Side-chain chemistry of a minibinder against an MmcQ/YjbR family protein

This site on the MmcQ/YjbR family DNA-binding protein from Brochothrix thermosphacta posed a mixed chemical problem. Aromatic rings and methionines lay among lysines, acidic residues and exposed loop backbone, so a binder had to cover nonpolar surface without stranding polar groups. All structures and changes in binding described here were computational predictions, and none was checked by experiment.

Target sequence: MVNAGELLKDIVSELPGAMIVHKDEWGADTFLVGGKIFAMNGTNKTGQTILTVKGLPSDNEELVELNTAISPGYYMNKTHWISILLEDESIGAPIIEKCLKQSYQLIYDKLTKKMKAEINEG

Starting binder, 71 residues: QSLDRKLTAKERREIIQRIAKAFGKYMRENAGEEDVAPDVVEEAIVTIGENYSDERLIRLLAMVLEEEANQ

A model of the two together, with the target as the first chain:
């Protein structure tokens, strides 16, 4: 089992303007870029640790079909978001990194030109 | 009130609902209506209810109330 918390922090540290905001109220971390959520790390209804990320609908459908550890996004739009069981042995660092970076990019691409400029300058 | 006391079933349900509603508000404000599930609050109620102790609920309610007072 990977130390998912350290892995996620390491990945986010490389993403311009990305930040993790811990929400004690519901035991979850929200991942933000430009004030917009691009990922959430929390628990599903059975207490399992999940990472919920945005992806393209066709990519999401394939991931869910091919991986029992990946399901339609918890709390989020089920077409555009998936949830990854972080403690499942079939889930390694490469797929977590790929999915998290792709989610970041999808949200970043929809930010205003002004916000993108602020992120790149600082 | 002491953080060690046990909640009645009614008190527990009301606290969970309050915390879940705060979560739903945060999600809609920070992800937007189209990216958040329409039943986000109901999903949160189930998740919090299945996984959180009375002691944690009491502490988190205090956090929610403090945040609301600062808005």

In the starting model, binder helix 1 laid F23, Y26 and M27 across a patch that included target W26, I37 and M40. The following loop ran along target Y75 to N77, helix 2 met target K45, Y74 and Y75, and helix 3 reached target D24 and E25. Each variant was compared with its parent, the best design up to that point.

The variant D35→E/E50→N was predicted to bind better than the start. In the binder loop, E35 kept the aspartate's salt bridge to target K54 and hydrogen bonds to N77 and W81, and with its extra methylene also reached target K110. In helix 2, N50 hydrogen-bonded to the backbone of target K45, which E50 had only grazed. Binder E34 lost a hydrogen bond to target N77. Either mutation could have supplied the gain, and both were carried forward.

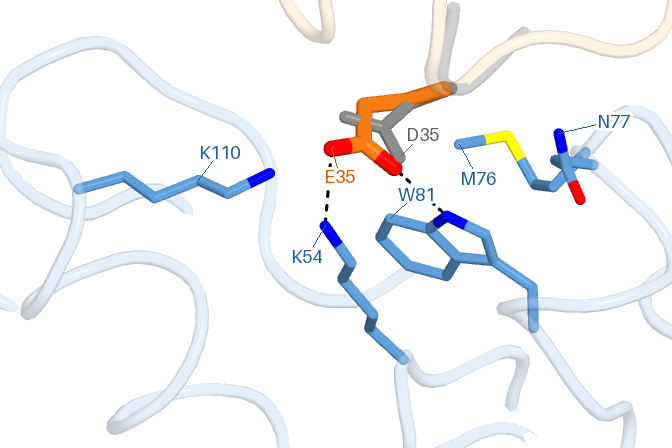
D35→E beside target K54, N77, W81 and K110, with the old side chain gray, the new one orange and target residues blue. Only one of the repeated predictions is pictured each time, with dashes for its possible hydrogen bonds; only those that persist from model to model count as bonds in the text.

E35→I underperformed the new parent in silico. Isoleucine gave up both salt bridges and the hydrogen bonds, and nearby binder A37 lost its hold on target Y75 and M76. Binder E34 took over contacts with target K54 and N77, apparently without making up the loss.

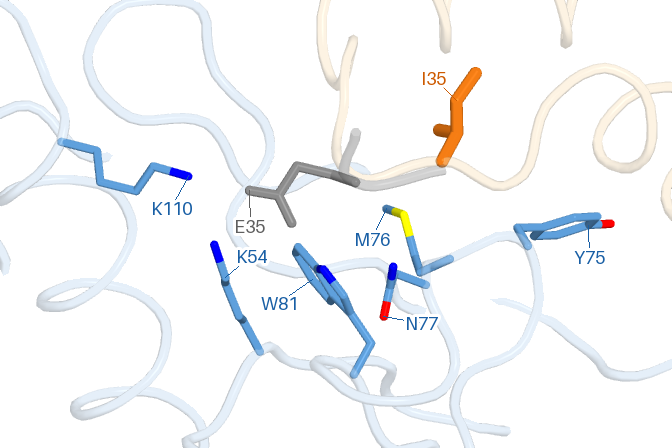
E35→I beside target K54, Y75, M76, N77, W81 and K110.

A22→F/M27→W/E43→W scored far below the parent. There, binder A22 had skimmed target W26, M27 had nestled against target I37, M40 and M76, and E43 had paired with target K78. Three bulky rings may have crowded the interface, but the variant could not be placed reliably, leaving the cause open.

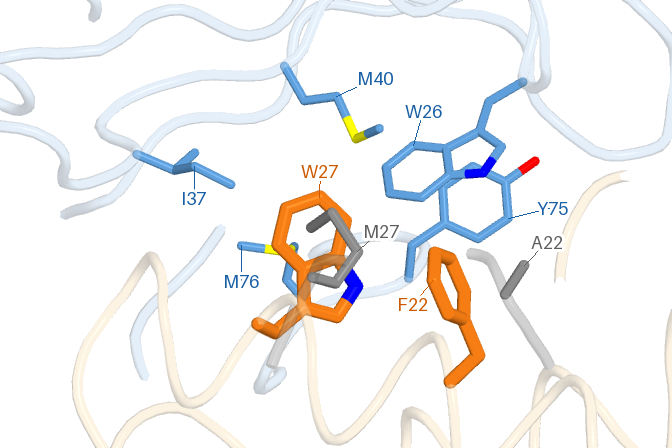
M27→W and A22→F near target W26, I37, M40, Y75 and M76.

E35→Y/N51→L/Y52→F was computed to be strongly unfavorable. It removed the loop carboxylate along with the polar groups of binder N51 and Y52, residues that had hydrogen-bonded to the backbone of target N44 and W26, respectively. Lost polar pairing was a plausible cause, though no dependable complex emerged to show it.

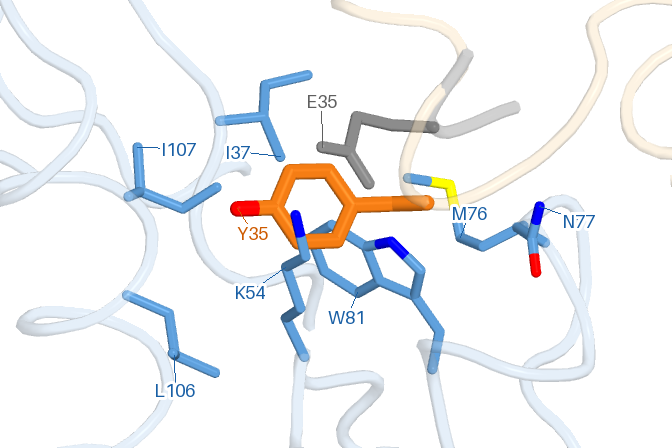
E35→Y, overlaid on the parent's pose, near target K54, N77 and W81.

F23→D/A31→T/L60→I was predicted to bind much worse. Binder F23 had sat against target W26, M40 and Y75, where burying a carboxylate should be costly. However, binder A31 and L60 had also touched the target, at I37 and E25, and with the binding geometry uncertain, no single mutation could be blamed.

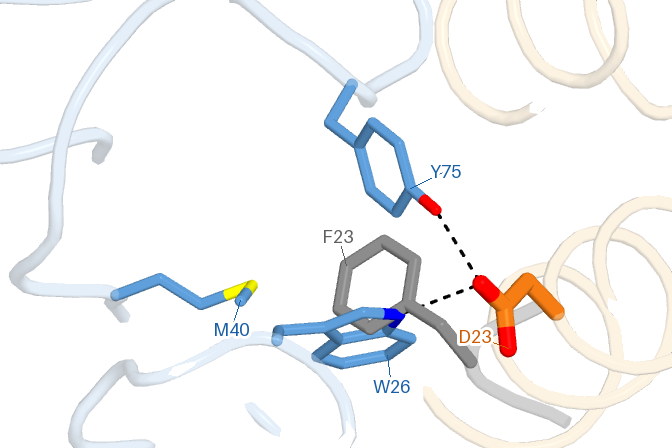
F23→D among target W26, M40 and Y75.

I19→L/Y26→F/L60→R outperformed the parent in silico. In helix 1, L19 remained peripheral, while F26 kept the ring's packing against target K23, W26 and T30 without the hydrogen bond to T30. In helix 3, R60 lay against acidic target D24 and E25, a reasonable setting for a cation, and hydrogen-bonded to the D24 backbone. Binder M27 lost contact with target I37. All three mutations passed into the new parent.

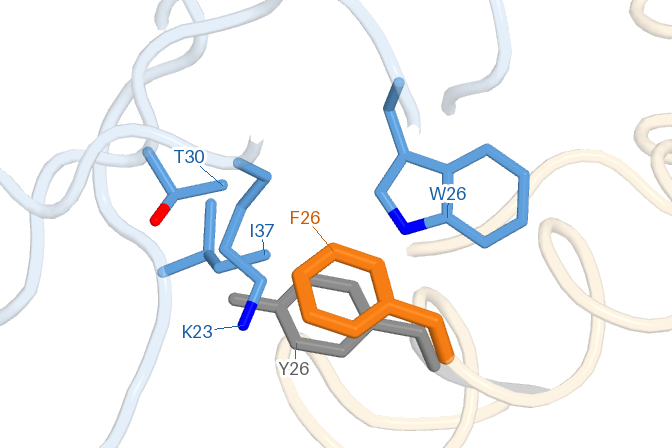
Y26→F beside target K23, W26, T30 and I37.

R60→S scored above that parent and was kept. Serine traded the contacts with target D24 for a hydrogen bond to the backbone of target E25. Binder Y52 also bonded to that backbone, and binder M27 regained target I37. Positive charge thus seemed unnecessary here, and a small polar residue may have let the helices settle better.

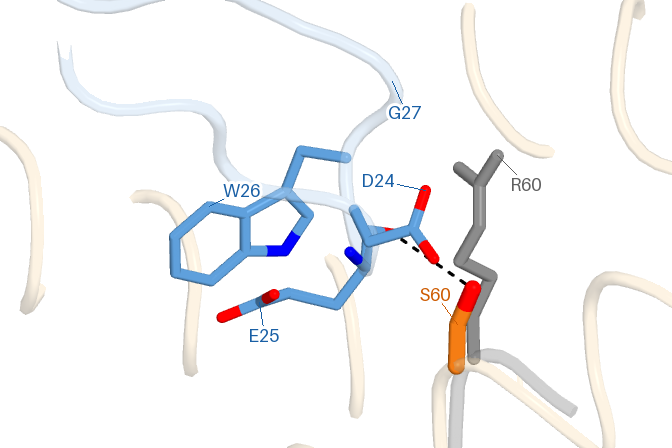
R60→S beside target D24, E25, W26 and G27.

E35→W was computed to be unfavorable. The indole rested against target K54, H80 and W81, and the backbone bond to target N77 survived, but both salt bridges and the hydrogen bond to W81 disappeared. Aromatic packing appeared a poor substitute for charge pairing.

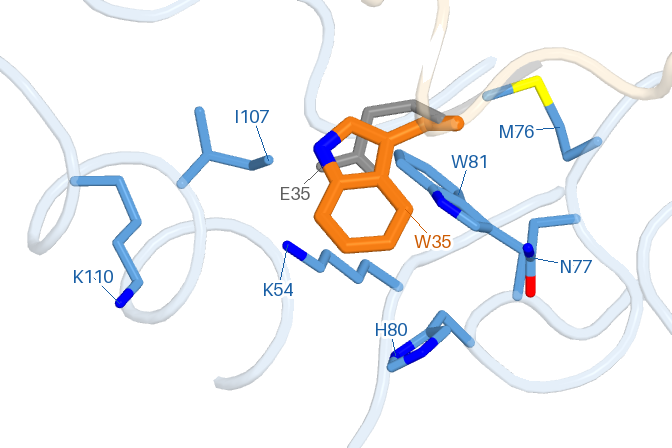
E35→W near target K54, N77, H80, W81 and K110.

The reversion F26→Y scored level with the parent, which retained F26. The hydroxyl restored the hydrogen bond to target T30 with the same ring packing. Such a bond may only repay the cost of taking a hydroxyl out of water.

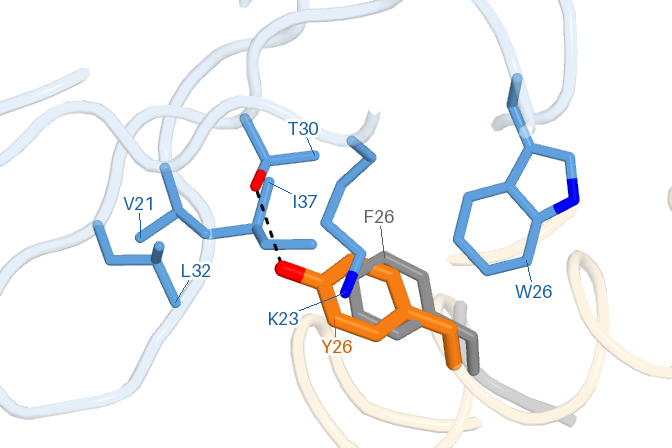
F26→Y near target K23, W26, T30 and I37.

A37→L/E43→I underperformed by a wide margin in silico. In the parent, loop residue A37 had fitted against target Y75 and M76, while E43 in helix 2 had hydrogen-bonded to target Y74 and Y75 and paired with K78. Both mutations therefore bore on one target loop, but no trustworthy arrangement was found to explain the drop.

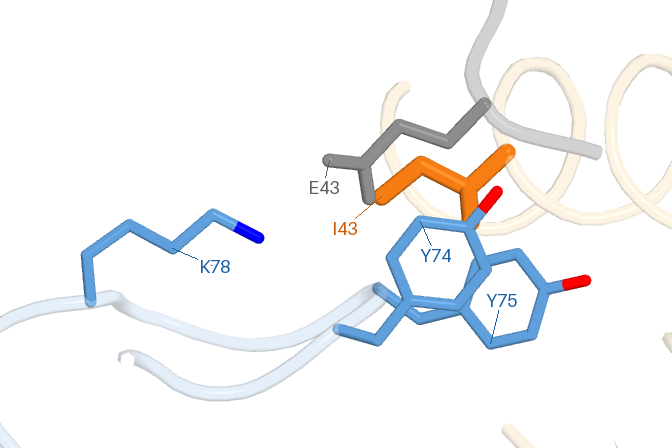
E43→I, overlaid on the parent's pose, beside target Y74, Y75 and K78.

F26→Y/V36→I/E43→I was predicted to bind about as well as the parent and was not adopted. Binder Y26 again bonded to target T30, and I36 packed against target M76, which valine had only brushed. Binder I43 still covered target Y74 and Y75 but lost the glutamate's polar contacts. Those contacts were either dispensable or offset by the other mutations.

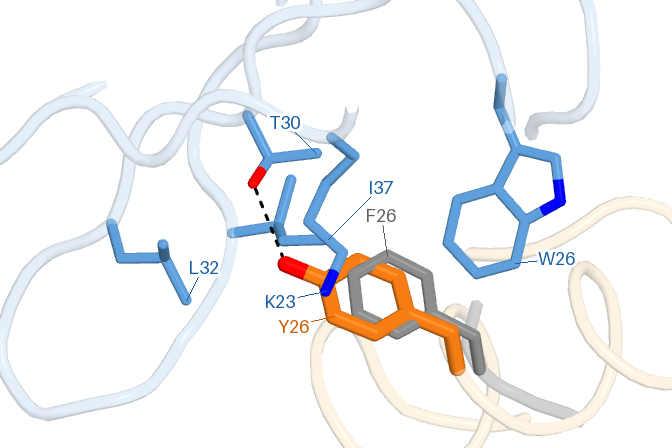
F26→Y beside target K23, W26, T30, L32 and I37.

M27→W on its own scored below the parent. Tryptophan touched the same target residues as methionine, I37, M40 and M76, but binder F26 lost its packing on target W26 and binder E43 its hydrogen bond to target Y74. The rigid ring probably displaced its neighbors where a flexible chain could adapt.

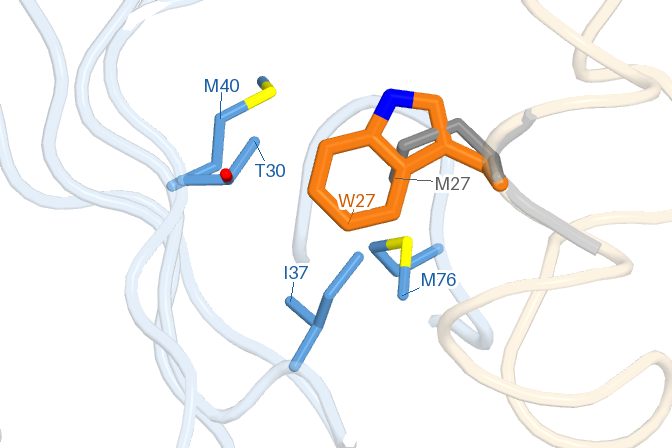
M27→W among target T30, I37, M40 and M76.

F23→L/A37→L/R56→H was predicted to bind worse. Binder L23 no longer reached target M40, and binder T47 lost its hydrogen bond to target Y75. Binder L37 kept alanine's contacts and added target K78, while position 56 in helix 3 stayed marginal. Reduced filling at position 23 was a plausible cause, though it was not isolated.

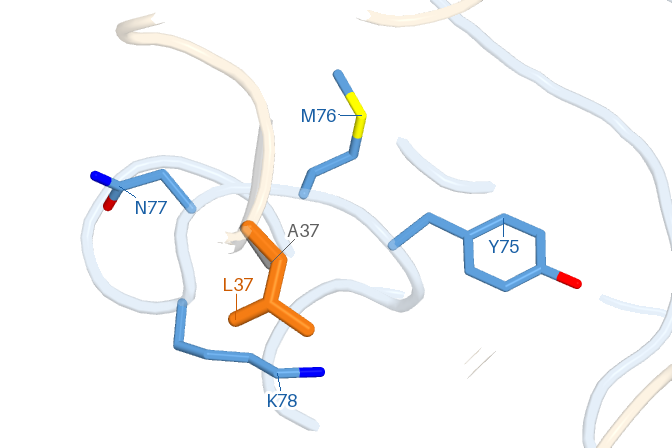
A37→L beside target Y75, M76, N77 and K78.

F23→A/E35→I was computed to be highly unfavorable. Binder A23 touched only target W26, abandoning M40 and Y75, and binder I35 kept contact with target N77 and W81 but formed no salt bridges. The drop exceeded that of E35→I alone in an earlier parent, suggesting that the phenyl ring mattered too.

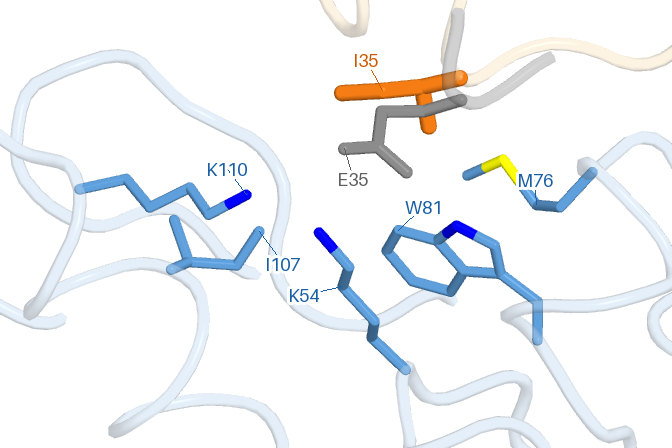
E35→I near target K54, M76, W81, I107 and K110.

M63→L was neutral in silico, and the parent stood. Both side chains lay against target D24 and E25 from helix 3, so the exact nonpolar shape seemed to matter little.

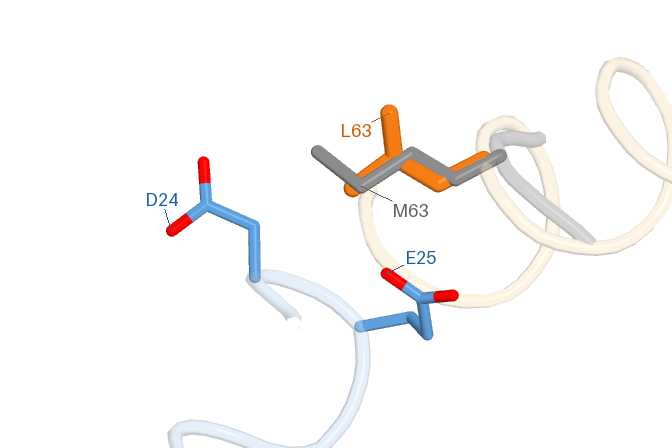
M63→L beside target D24 and E25.

E67→H scored about the same as the parent and was not kept. The helix 3 glutamate had sat near the like charge of target E25, whereas histidine made no lasting contact. Any repulsion relieved was probably weak, perhaps because water screened it.

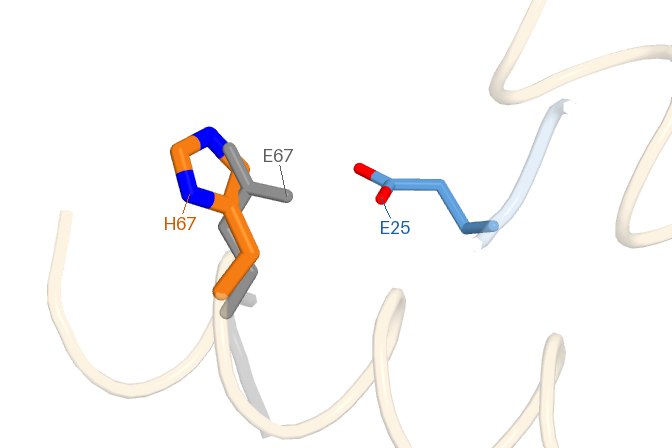
E67→H near target E25.

The best design overall was the parent established by R60→S. It carried I19→L/Y26→F/D35→E/E50→N/L60→S relative to the start and was predicted to bind far better, with a confidently modelled interface.

Final sequence: QSLDRKLTAKERREIIQRLAKAFGKFMRENAGEEEVAPDVVEEAIVTIGNNYSDERLIRSLAMVLEEEANQ

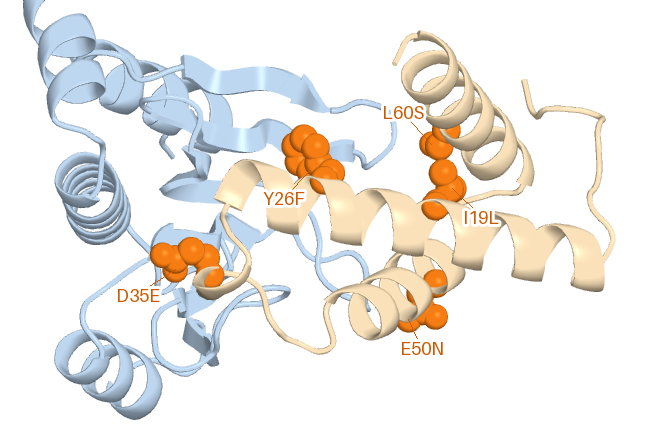
The final complex, with the target pale blue, the binder pale orange and side chains that differ from the start as orange spheres.

The predictions favored a nonpolar center on binder helix 1: phenylalanine at 23 spanning target W26, M40 and Y75, phenylalanine or tyrosine at 26, and flexible methionine at 27. In the binder loop, they favored glutamate at 35 to pair with target K54 and K110, supported by backbone hydrogen bonds from binder positions 35 and 37 to target N77 and Y75. Binder position 43 covered target Y74 and Y75, although its charge was not clearly required.

At the edges, the predictions favored small polar residues that bonded to target backbone, namely serine at binder position 60 and, less certainly, asparagine at 50. Positions 63 and 67 tolerated the replacements tried. The computed outcomes argued against nonpolar or aromatic residues at 35, tryptophan at 27 and, on the evidence of combined mutations only, smaller or charged residues at 23 and leucine at 37.